Mutational analysis of a nanobody against HypA

The target was the bacterial hydrogenase maturation factor HypA.

Target sequence: MHEMALAQSIMDIVEQEMTRHGATRVSLIRLQVGEFTAVVPESLAFCFEVMTKGTPFEGVKLELNPVPLTGRCQGCGKEFKIRDYHFICPQCESKDIETIAGKELLVKEIEAE

Starting nanobody, numbered sequentially along the chain: QVQLVESGGGSVQAGGSLRLSCAASGKTFSIVIMGWFRQAPGKEREGVAALPTGRDITYYADSVKGRFTVSLDNAKNTVYLQMNSLKPEDTALYYCAALLERLLDDGYYTYEWYWGQGTQVTVSA

A model of the two together, with the target as the first chain:
């Protein structure tokens, strides 16, 4: 499952931060999740519950901020929300669009002890 | 904010069937997953079966696939677990669980599990 692999990756990142700060338990993880990642938030939360029993993450609260897919037209410079994956500038109809947000999966904050 | 009431546990012989029910009450509009976990003596709690309230995709533990069926009555906020071909290793305390989604003031969504008190299933050899 895509979300199980992501959950493991997130835990690996957070464990590295725990080691740097001498923490032994995590109570909160905050994520920014880009629209283009296609992550299903409740599936990710379910994966955490199934995978974390008996680990430093047991009982961890998960908080997610969805980040819209946003582009910049390389022709006219307009920044716009990309709807339905239509990579076309709404101002000049250029198809030369740079994605500037919505691809990220970032650990923004942890609370650890 | 959400209360979960399980029923349907009991004792059966190996090969038998049981049907568990769990009704949710309270702020049920926030529920995004309902399902079942179990814990056998001396073992870690494990996921058994679950399904999202707005999607068809279901989860089953490998050990119960083909024998257990989870279903949801959204109108009643009630999740069911049909357990067929029961084995002694299915003996455990079965917990109903609900995952709630809430929007926070800063635009983050939070996800929190709520648990029932559990209903015992005992399968004799």
């Amino acid at each position: 499952m895509h979300e199980m692999a992501l959950a493991q990756s997130i835990m690996d990142i957070v464990e590295q931060e725990m080691t740097r700060h001498g923490a032994t338990r995590v109570s909160l993880i905050r994520l920014q999740v880009g629209e283009f990642t296609a992550v299903v938030p409740e599936s990710l939360a379910f994966c955490f519950e199934v995978m974390t029993k008996g680990t430093p993450f047991e009982g961890v609260k998960l908080e997610l901020n969805p980040v819209p897919l946003t582009g910049r037209c390389q022709g006219c410079g307009k920044e716009f929300k990309i709807r339905d994956y239509h990579f076309i500038c709404p101002q000049c109809e250029s198809k030369d669009i740079e994605t500037i947000a919505g691809k990220e999966l970032l650990v923004k904050e942890i609370e650890a002890e | 904010q959400v209360q979960l009431v399980e029923s349907g546990g009991g004792s059966v012989q190996a090969g038998g069937s049981l049907r568990l029910s769990c009704a949710a009450s309270g702020k049920t509009f926030s529920i995004v997953i309902m399902g079942w976990f179990r814990q056998a003596p001396g073992k870690e709690r494990e996921g058994v079966a679950a399904l999202p309230t707005g999607r068809d995709i279901t989860y089953y533990a490998d050990s119960v696939k083909g024998r257990f069926t989870v279903s949801l009555d959204n109108a009643k906020n009630t999740v069911y677990l049909q357990m067929n071909s029961l084995k002694p290793e299915d003996t455990a305390l079965y917990y109903c669980a609900a995952l709630l989604e809430r929007l926070l003031d800063d635009g983050y969504y939070t996800y929190e599990w709520y648990w029932g008190q559990g209903t015992q299933v005992t399968v004799s050899a």

All structures and binding outcomes described here are predictions, with no experimental measurements behind them.

(1) Our calculations indicated that the nanobody mutation p.Val32His strongly disfavored complex formation relative to the starting design, which remained the baseline. Val32, in CDR1, had rested against target Glu42, whereas the mutant could not be placed reliably on HypA. The imidazole ring may have been too bulky for the space that valine occupied.

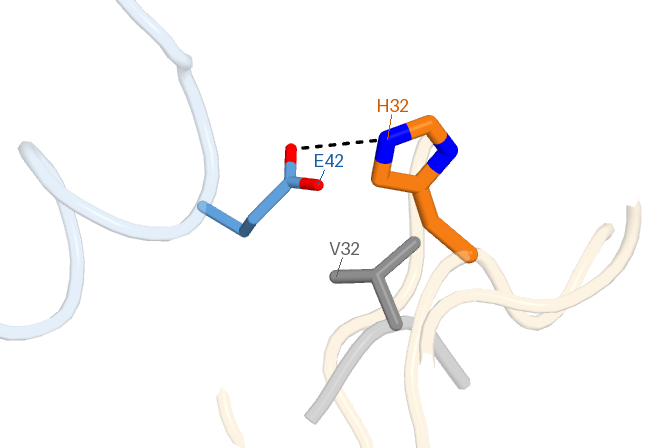
Close-up of p.Val32His, with the old side chain in gray, the new one in orange and target Glu42 in blue. Dashes in these pictures mark polar contacts in a single prediction; the discussion ignores those that don't recur across predictions.

(2) By the model's reckoning, p.Tyr59Asn + p.Tyr111Gln was a much weaker binder than the baseline. Tyr59 in CDR2 had contacted target Phe46. Tyr111 in CDR3 had covered target Pro41, Ala45 and Leu64 and shared a backbone hydrogen bond with target Leu62. No dependable binding mode remained, plausibly because small amides could not cover these nonpolar surfaces, although the two effects were not separable.

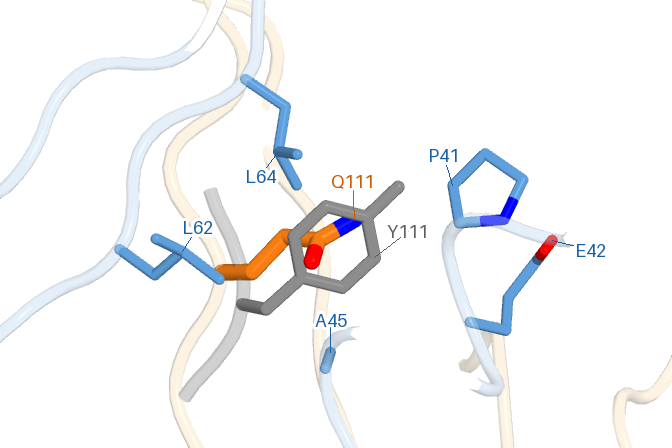
The p.Tyr111Gln site with target Pro41, Glu42, Ala45, Leu62 and Leu64.

(3) The modelled interaction of the p.Tyr108Asn mutant lost considerable strength against the baseline. Tyr108 in CDR3 had lain across target strand residues Arg30, Glu63, Leu64 and Asn65. The mutant's placement was uncertain, but asparagine probably offered too little surface to span this patch.

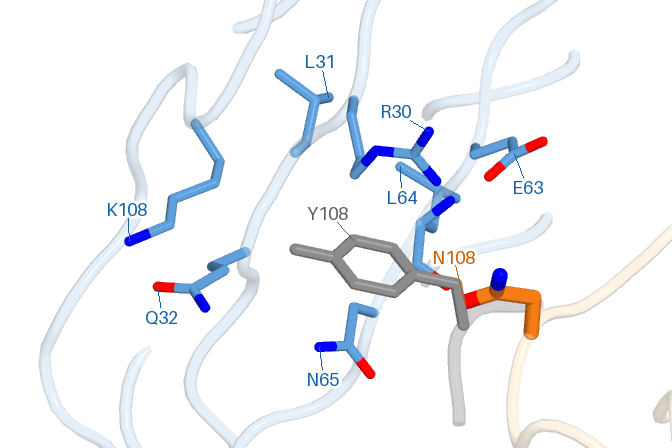
The p.Tyr108Asn site with target residues including Arg30, Glu63, Leu64 and Asn65.

(4) When p.Gly107Ile was set against the baseline, its predicted binding was far inferior. Gly107 in CDR3 had only grazed target Leu64, Asn65 and Pro66, and the mutant gave no well-defined complex. A branched side chain may have crowded the target strand or prevented a loop conformation accessible to glycine.

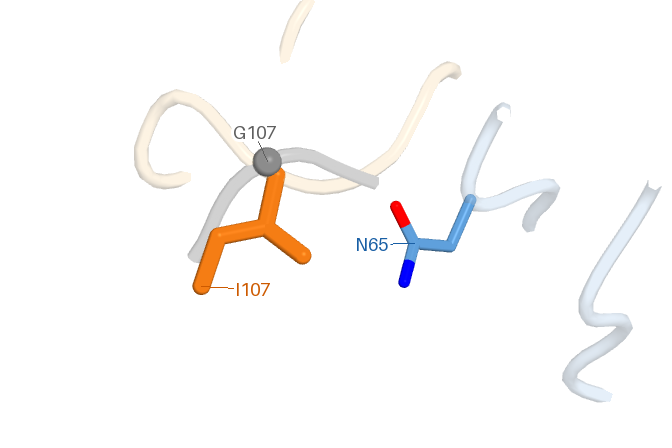
The p.Gly107Ile mutation beside target Asn65.

(5) Introducing p.Leu104Tyr + p.Tyr108Ile gave much looser computed binding than the baseline. Both CDR3 residues had contacted target Glu63, with Tyr108 also reaching target Arg30, Leu64 and Asn65. The new contacts could not be established. Loss of the flat ring at position 108 was a plausible cause, although the larger residue at 104 could also have contributed.

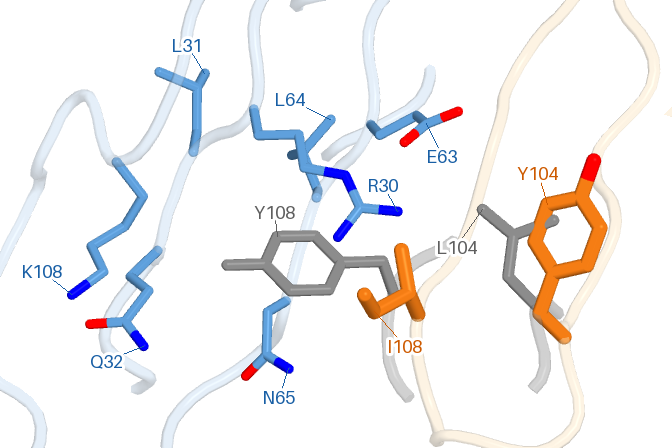
The p.Leu104Tyr + p.Tyr108Ile mutant overlaid on the baseline pose, with target Arg30, Glu63, Leu64 and Asn65.

(6) We classed p.Tyr109Trp as about neutral for predicted binding, and it was not carried forward. Like tyrosine, tryptophan at this CDR3 position leaned on target Pro66 and formed a backbone hydrogen bond with target Leu64. Such a bond involves no side-chain atoms, and either aromatic ring apparently served as a partner for the proline.

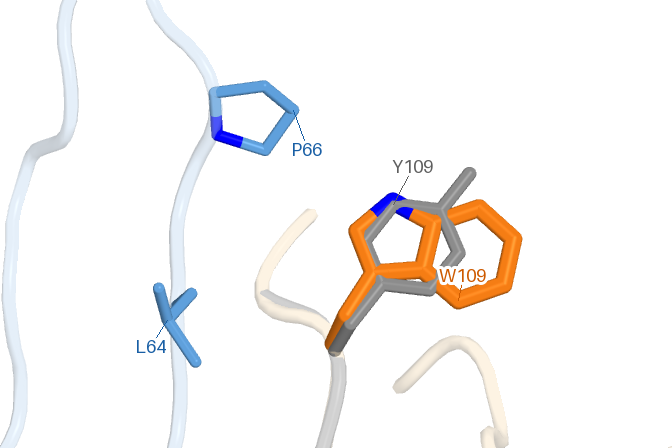
The p.Tyr109Trp mutation with target Leu64 and Pro66.

(7) Our calculations indicated that p.Tyr59Arg disfavored complex formation relative to the baseline. Arginine gave up the tyrosine's contact with target Phe46 and only brushed target Met1 and Ser43. Nanobody Ile33 also lost target Phe46, and nanobody Glu44 lost target Lys53. A flexible, charged chain seemed a poor replacement for packing between aromatic rings.

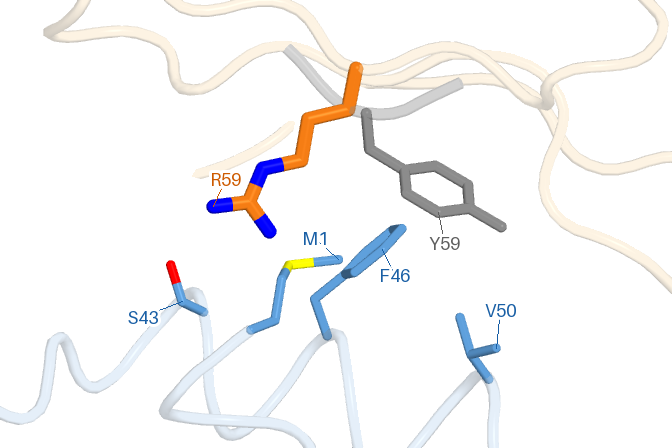
The p.Tyr59Arg site with target Met1, Ser43, Phe46 and Val50.

(8) The model rated p.Tyr59His + p.Tyr108Phe a weaker binder than the baseline. The tyrosines had contacted target Phe46 and the target strands, respectively, but their replacements could not be positioned with confidence. Retaining rings may have limited the penalty, and the loss could not be assigned to either the smaller ring at 59 or the missing hydroxyl at 108.

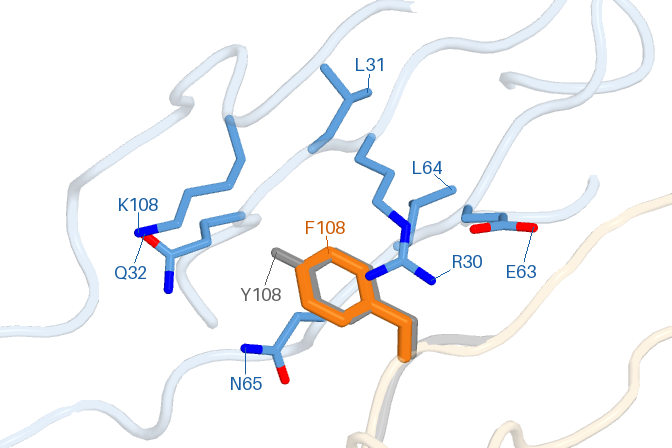
The p.Tyr108Phe site with target residues including Arg30, Glu63, Leu64 and Asn65.

(9) The computed interaction of p.Asp106Thr + p.Gly107Gln fell far below the baseline in strength. Asp106 in CDR3 had formed a salt bridge with target Arg30, which neutral threonine could not reproduce, and glutamine added bulk where Gly107 had skimmed the target strand. Either change could have mattered, and no reliable complex emerged.

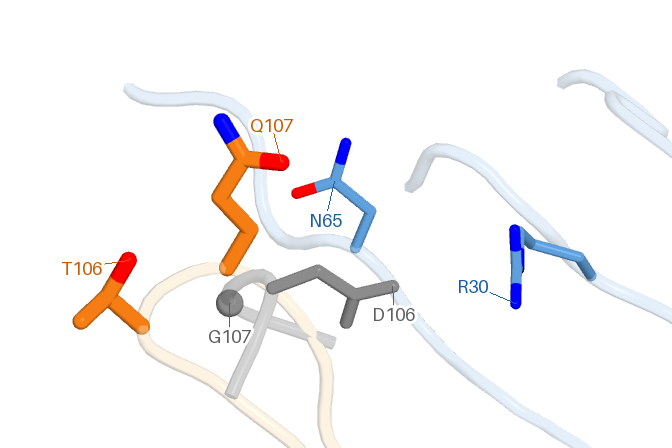
The p.Asp106Thr + p.Gly107Gln mutations with target Arg30 and Asn65.

(10) When p.Gly54Arg + p.Asp105Pro was compared with the baseline, its predicted binding was superior, and both mutations were carried forward. Gly54 in CDR2 had made no persistent contact, whereas Arg54 formed a salt bridge with target Glu42. Position 105 in CDR3 had no stable target contact before or after. Charge pairing was a likely contributor, although proline might also have helped by stiffening the loop.

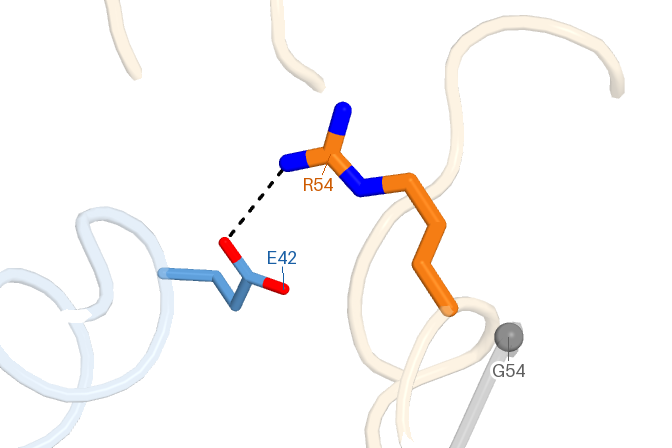
The p.Gly54Arg mutation beside target Glu42.

(11) Introducing p.Tyr108Arg gave much looser predicted binding than the new baseline. The tyrosine's contacts with target Arg30, Glu63, Leu64 and Asn65 gave way to an unresolved binding mode. Repulsion by target Arg30 was possible, but the similar result with asparagine suggested loss of the aromatic face as the shared cause.

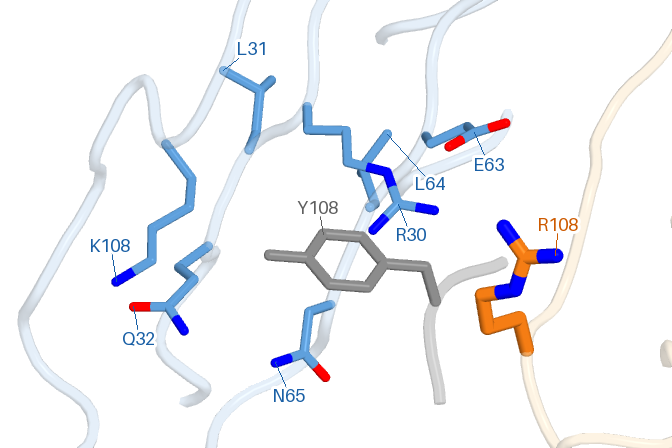
The p.Tyr108Arg mutant overlaid on the baseline pose, with target Arg30, Glu63, Leu64 and Asn65.

(12) We classed p.Val32Ala as a loss for modelled binding against the baseline. Valine had packed against target Glu42, which alanine scarcely reached. Together with the histidine result, this suggested a site sensitive to size, with valine fitting better than either the smaller or the larger residue.

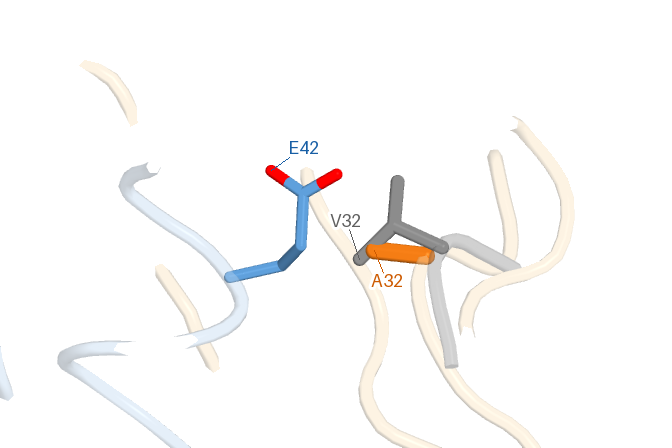
The p.Val32Ala mutation beside target Glu42.

(13) Our calculations indicated that p.Leu104Phe + p.Gly107Leu strongly disfavored complex formation relative to the baseline. Leu104 had contacted target Glu63, and Gly107 had lain close to target Leu64, Asn65 and Pro66. The mutant had no trustworthy placement. The result again fitted a need for glycine at 107, although an effect of Phe104 could not be excluded.

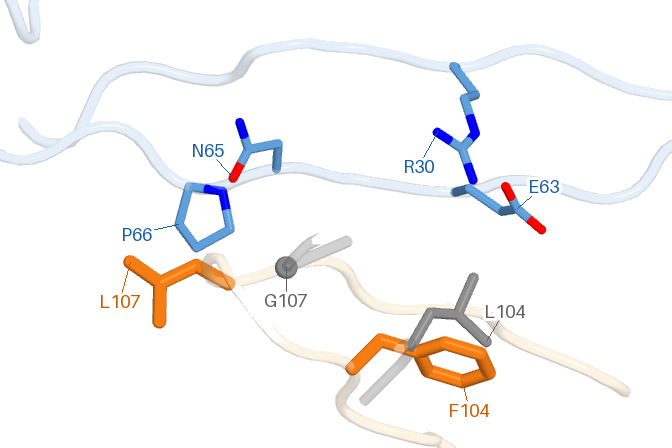
The p.Leu104Phe + p.Gly107Leu mutant overlaid on the baseline pose, with target Arg30, Glu63, Asn65 and Pro66.

(14) By the model's reckoning, p.Arg54Ser was a weaker binder than the baseline. Serine made no lasting contact, and the salt bridges to target Glu42 from both Arg54 and neighboring nanobody Arg55 disappeared. Because Pro105 was still present, this supported a contribution from Arg54 to the earlier gain.

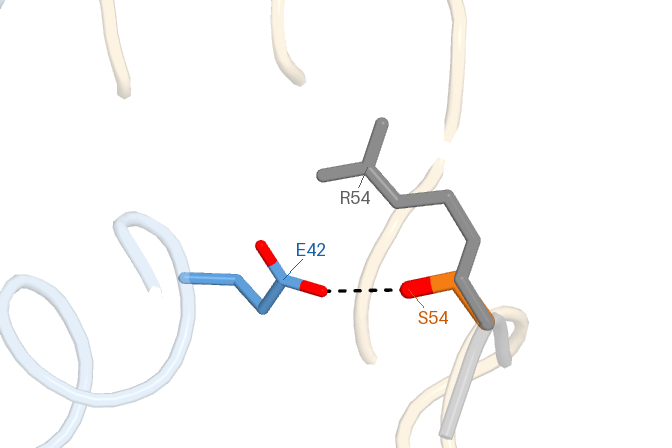
The p.Arg54Ser mutation beside target Glu42.

(15) The predicted interaction of p.Tyr59Val lost a great deal of strength against the baseline. Tyrosine had reached target Phe46, but valine held no consistent contact, and framework Phe37 of the nanobody lost its packing against target Glu49 and Val50. Hydrophobicity alone appeared insufficient without the reach of the ring.

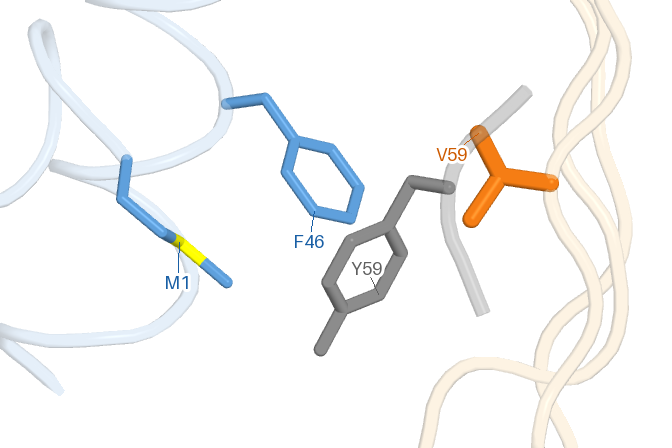
The p.Tyr59Val site with target Met1 and Phe46.

(16) Set against the baseline, p.Phe29Ser showed superior computed binding and was carried forward. Neither phenylalanine nor serine at this CDR1 position made sustained contact with HypA, so the contacts did not explain the gain.

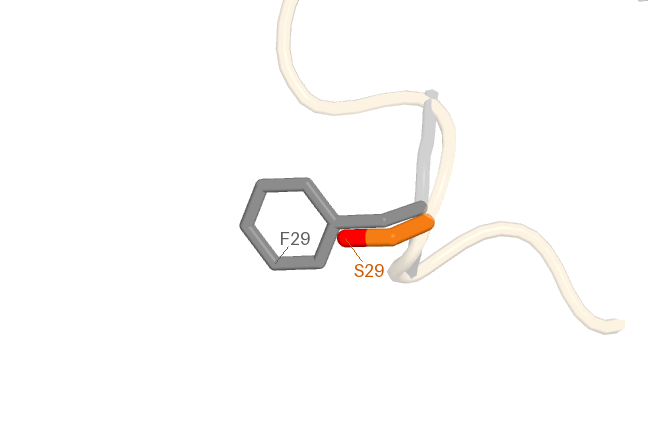
The p.Phe29Ser site, with no target residue near enough to be drawn.

(17) Introducing p.Pro52His + p.Trp113Tyr gave much looser modelled binding than the baseline. In CDR2, His52 pressed against target Glu42, which proline had only grazed, while Tyr113 in CDR3 kept the tryptophan's contacts with target Phe46 and Glu49. Nanobody Ile57 and Tyr111 gained contacts with target Val40 and Glu42, respectively. However, target Glu42 lost its salt bridges with nanobody Arg54 and Arg55 and its packing with nanobody Leu99. Histidine may have displaced these partners, but neither mutation was tested alone.

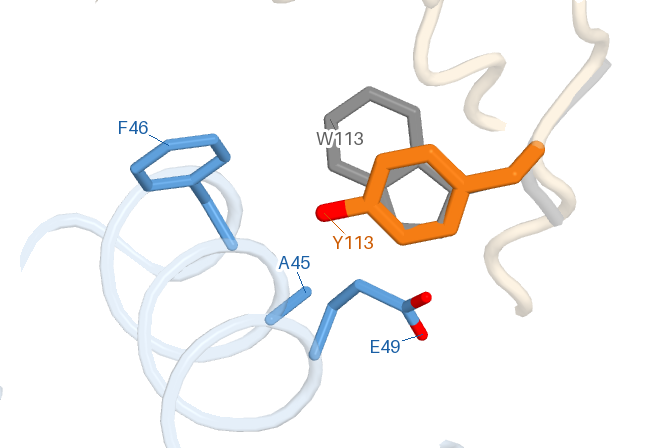
The p.Trp113Tyr site with target Ala45, Phe46 and Glu49.

(18) We classed p.Ile33Leu as a gain for predicted binding, and it joined the baseline. Leucine kept this CDR1 position's contacts with target Glu42 and Phe46. Nanobody Pro52 now packed against target Glu42, and nanobody Glu101 no longer lay close to that like charge, although the Arg54 salt bridge was lost. The altered branching may have improved packing and relieved repulsion enough to outweigh that loss.

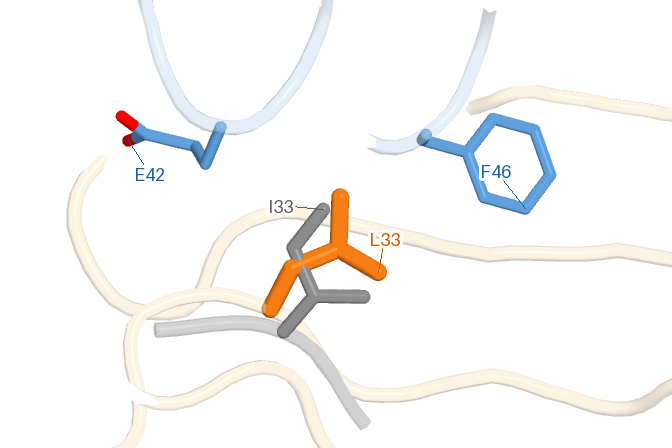
The p.Ile33Leu mutation with target Glu42 and Phe46.

(19) Our calculations indicated that p.Tyr59Ile + p.Leu104Trp strongly disfavored complex formation relative to the baseline. Ile59 retained the tyrosine's contacts with target Met1 and Phe46 and added target Ser43, but Trp104 lost the leucine's contact with target Glu63. Nanobody Asp106 also lost its salt bridge with target Arg30, and nanobody Tyr108 its contact with target Leu64. The bulky indole may have disturbed CDR3, although removing the ring at 59 could also have been costly.

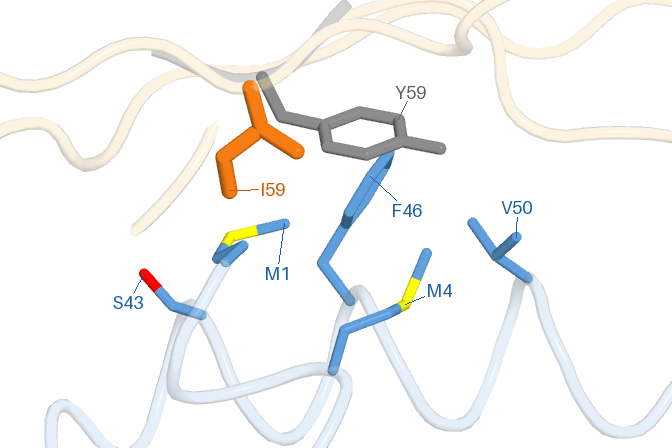
The p.Tyr59Ile site with target Met1, Met4, Ser43, Phe46 and Val50.

The best design overall carried p.Phe29Ser + p.Ile33Leu + p.Gly54Arg + p.Asp105Pro. It was predicted to bind far better than the starting nanobody, and its interface was modelled with confidence.

Final sequence: QVQLVESGGGSVQAGGSLRLSCAASGKTSSIVLMGWFRQAPGKEREGVAALPTRRDITYYADSVKGRFTVSLDNAKNTVYLQMNSLKPEDTALYYCAALLERLLPDGYYTYEWYWGQGTQVTVSA

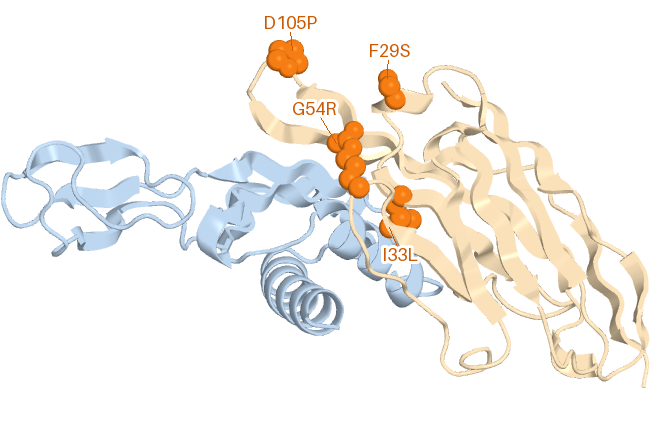
The final complex, with HypA in pale blue, the nanobody in pale orange and side chains that differ from the start as orange spheres.

Taken together, the predictions favored a binder that engaged both a helix and the adjacent strands of HypA. On the helix, target Phe46 was best served by aromatic Tyr59, alongside nanobody Leu33, Phe37, Ala50 and Trp113, while framework Arg45 paired with target Glu49. Around target Glu42, they favored nonpolar packing from nanobody Val32, Leu33, Pro52 and Leu99, with positive charge in CDR2. Arginine was preferred to serine at 54, although only Arg55 retained the salt bridge in the final model.

Along the strands, the favored CDR3 had Asp106 opposite target Arg30, glycine at 107 and tyrosine at 108. Aromatic residues at 109 and 111 supplied packing and backbone hydrogen bonds to target Leu64 and Leu62, with tyrosine or tryptophan acceptable at 109. Away from the interface, serine was preferred to phenylalanine at nanobody position 29.

The predictions argued against shrinking or enlarging nanobody Val32, adding bulk at Gly107, or removing the rings of Tyr59 and Tyr108. Aromatic residues at 104 and replacements of Pro52, Asp106, Tyr111 or Trp113 also warranted caution, although that evidence came only from double mutants.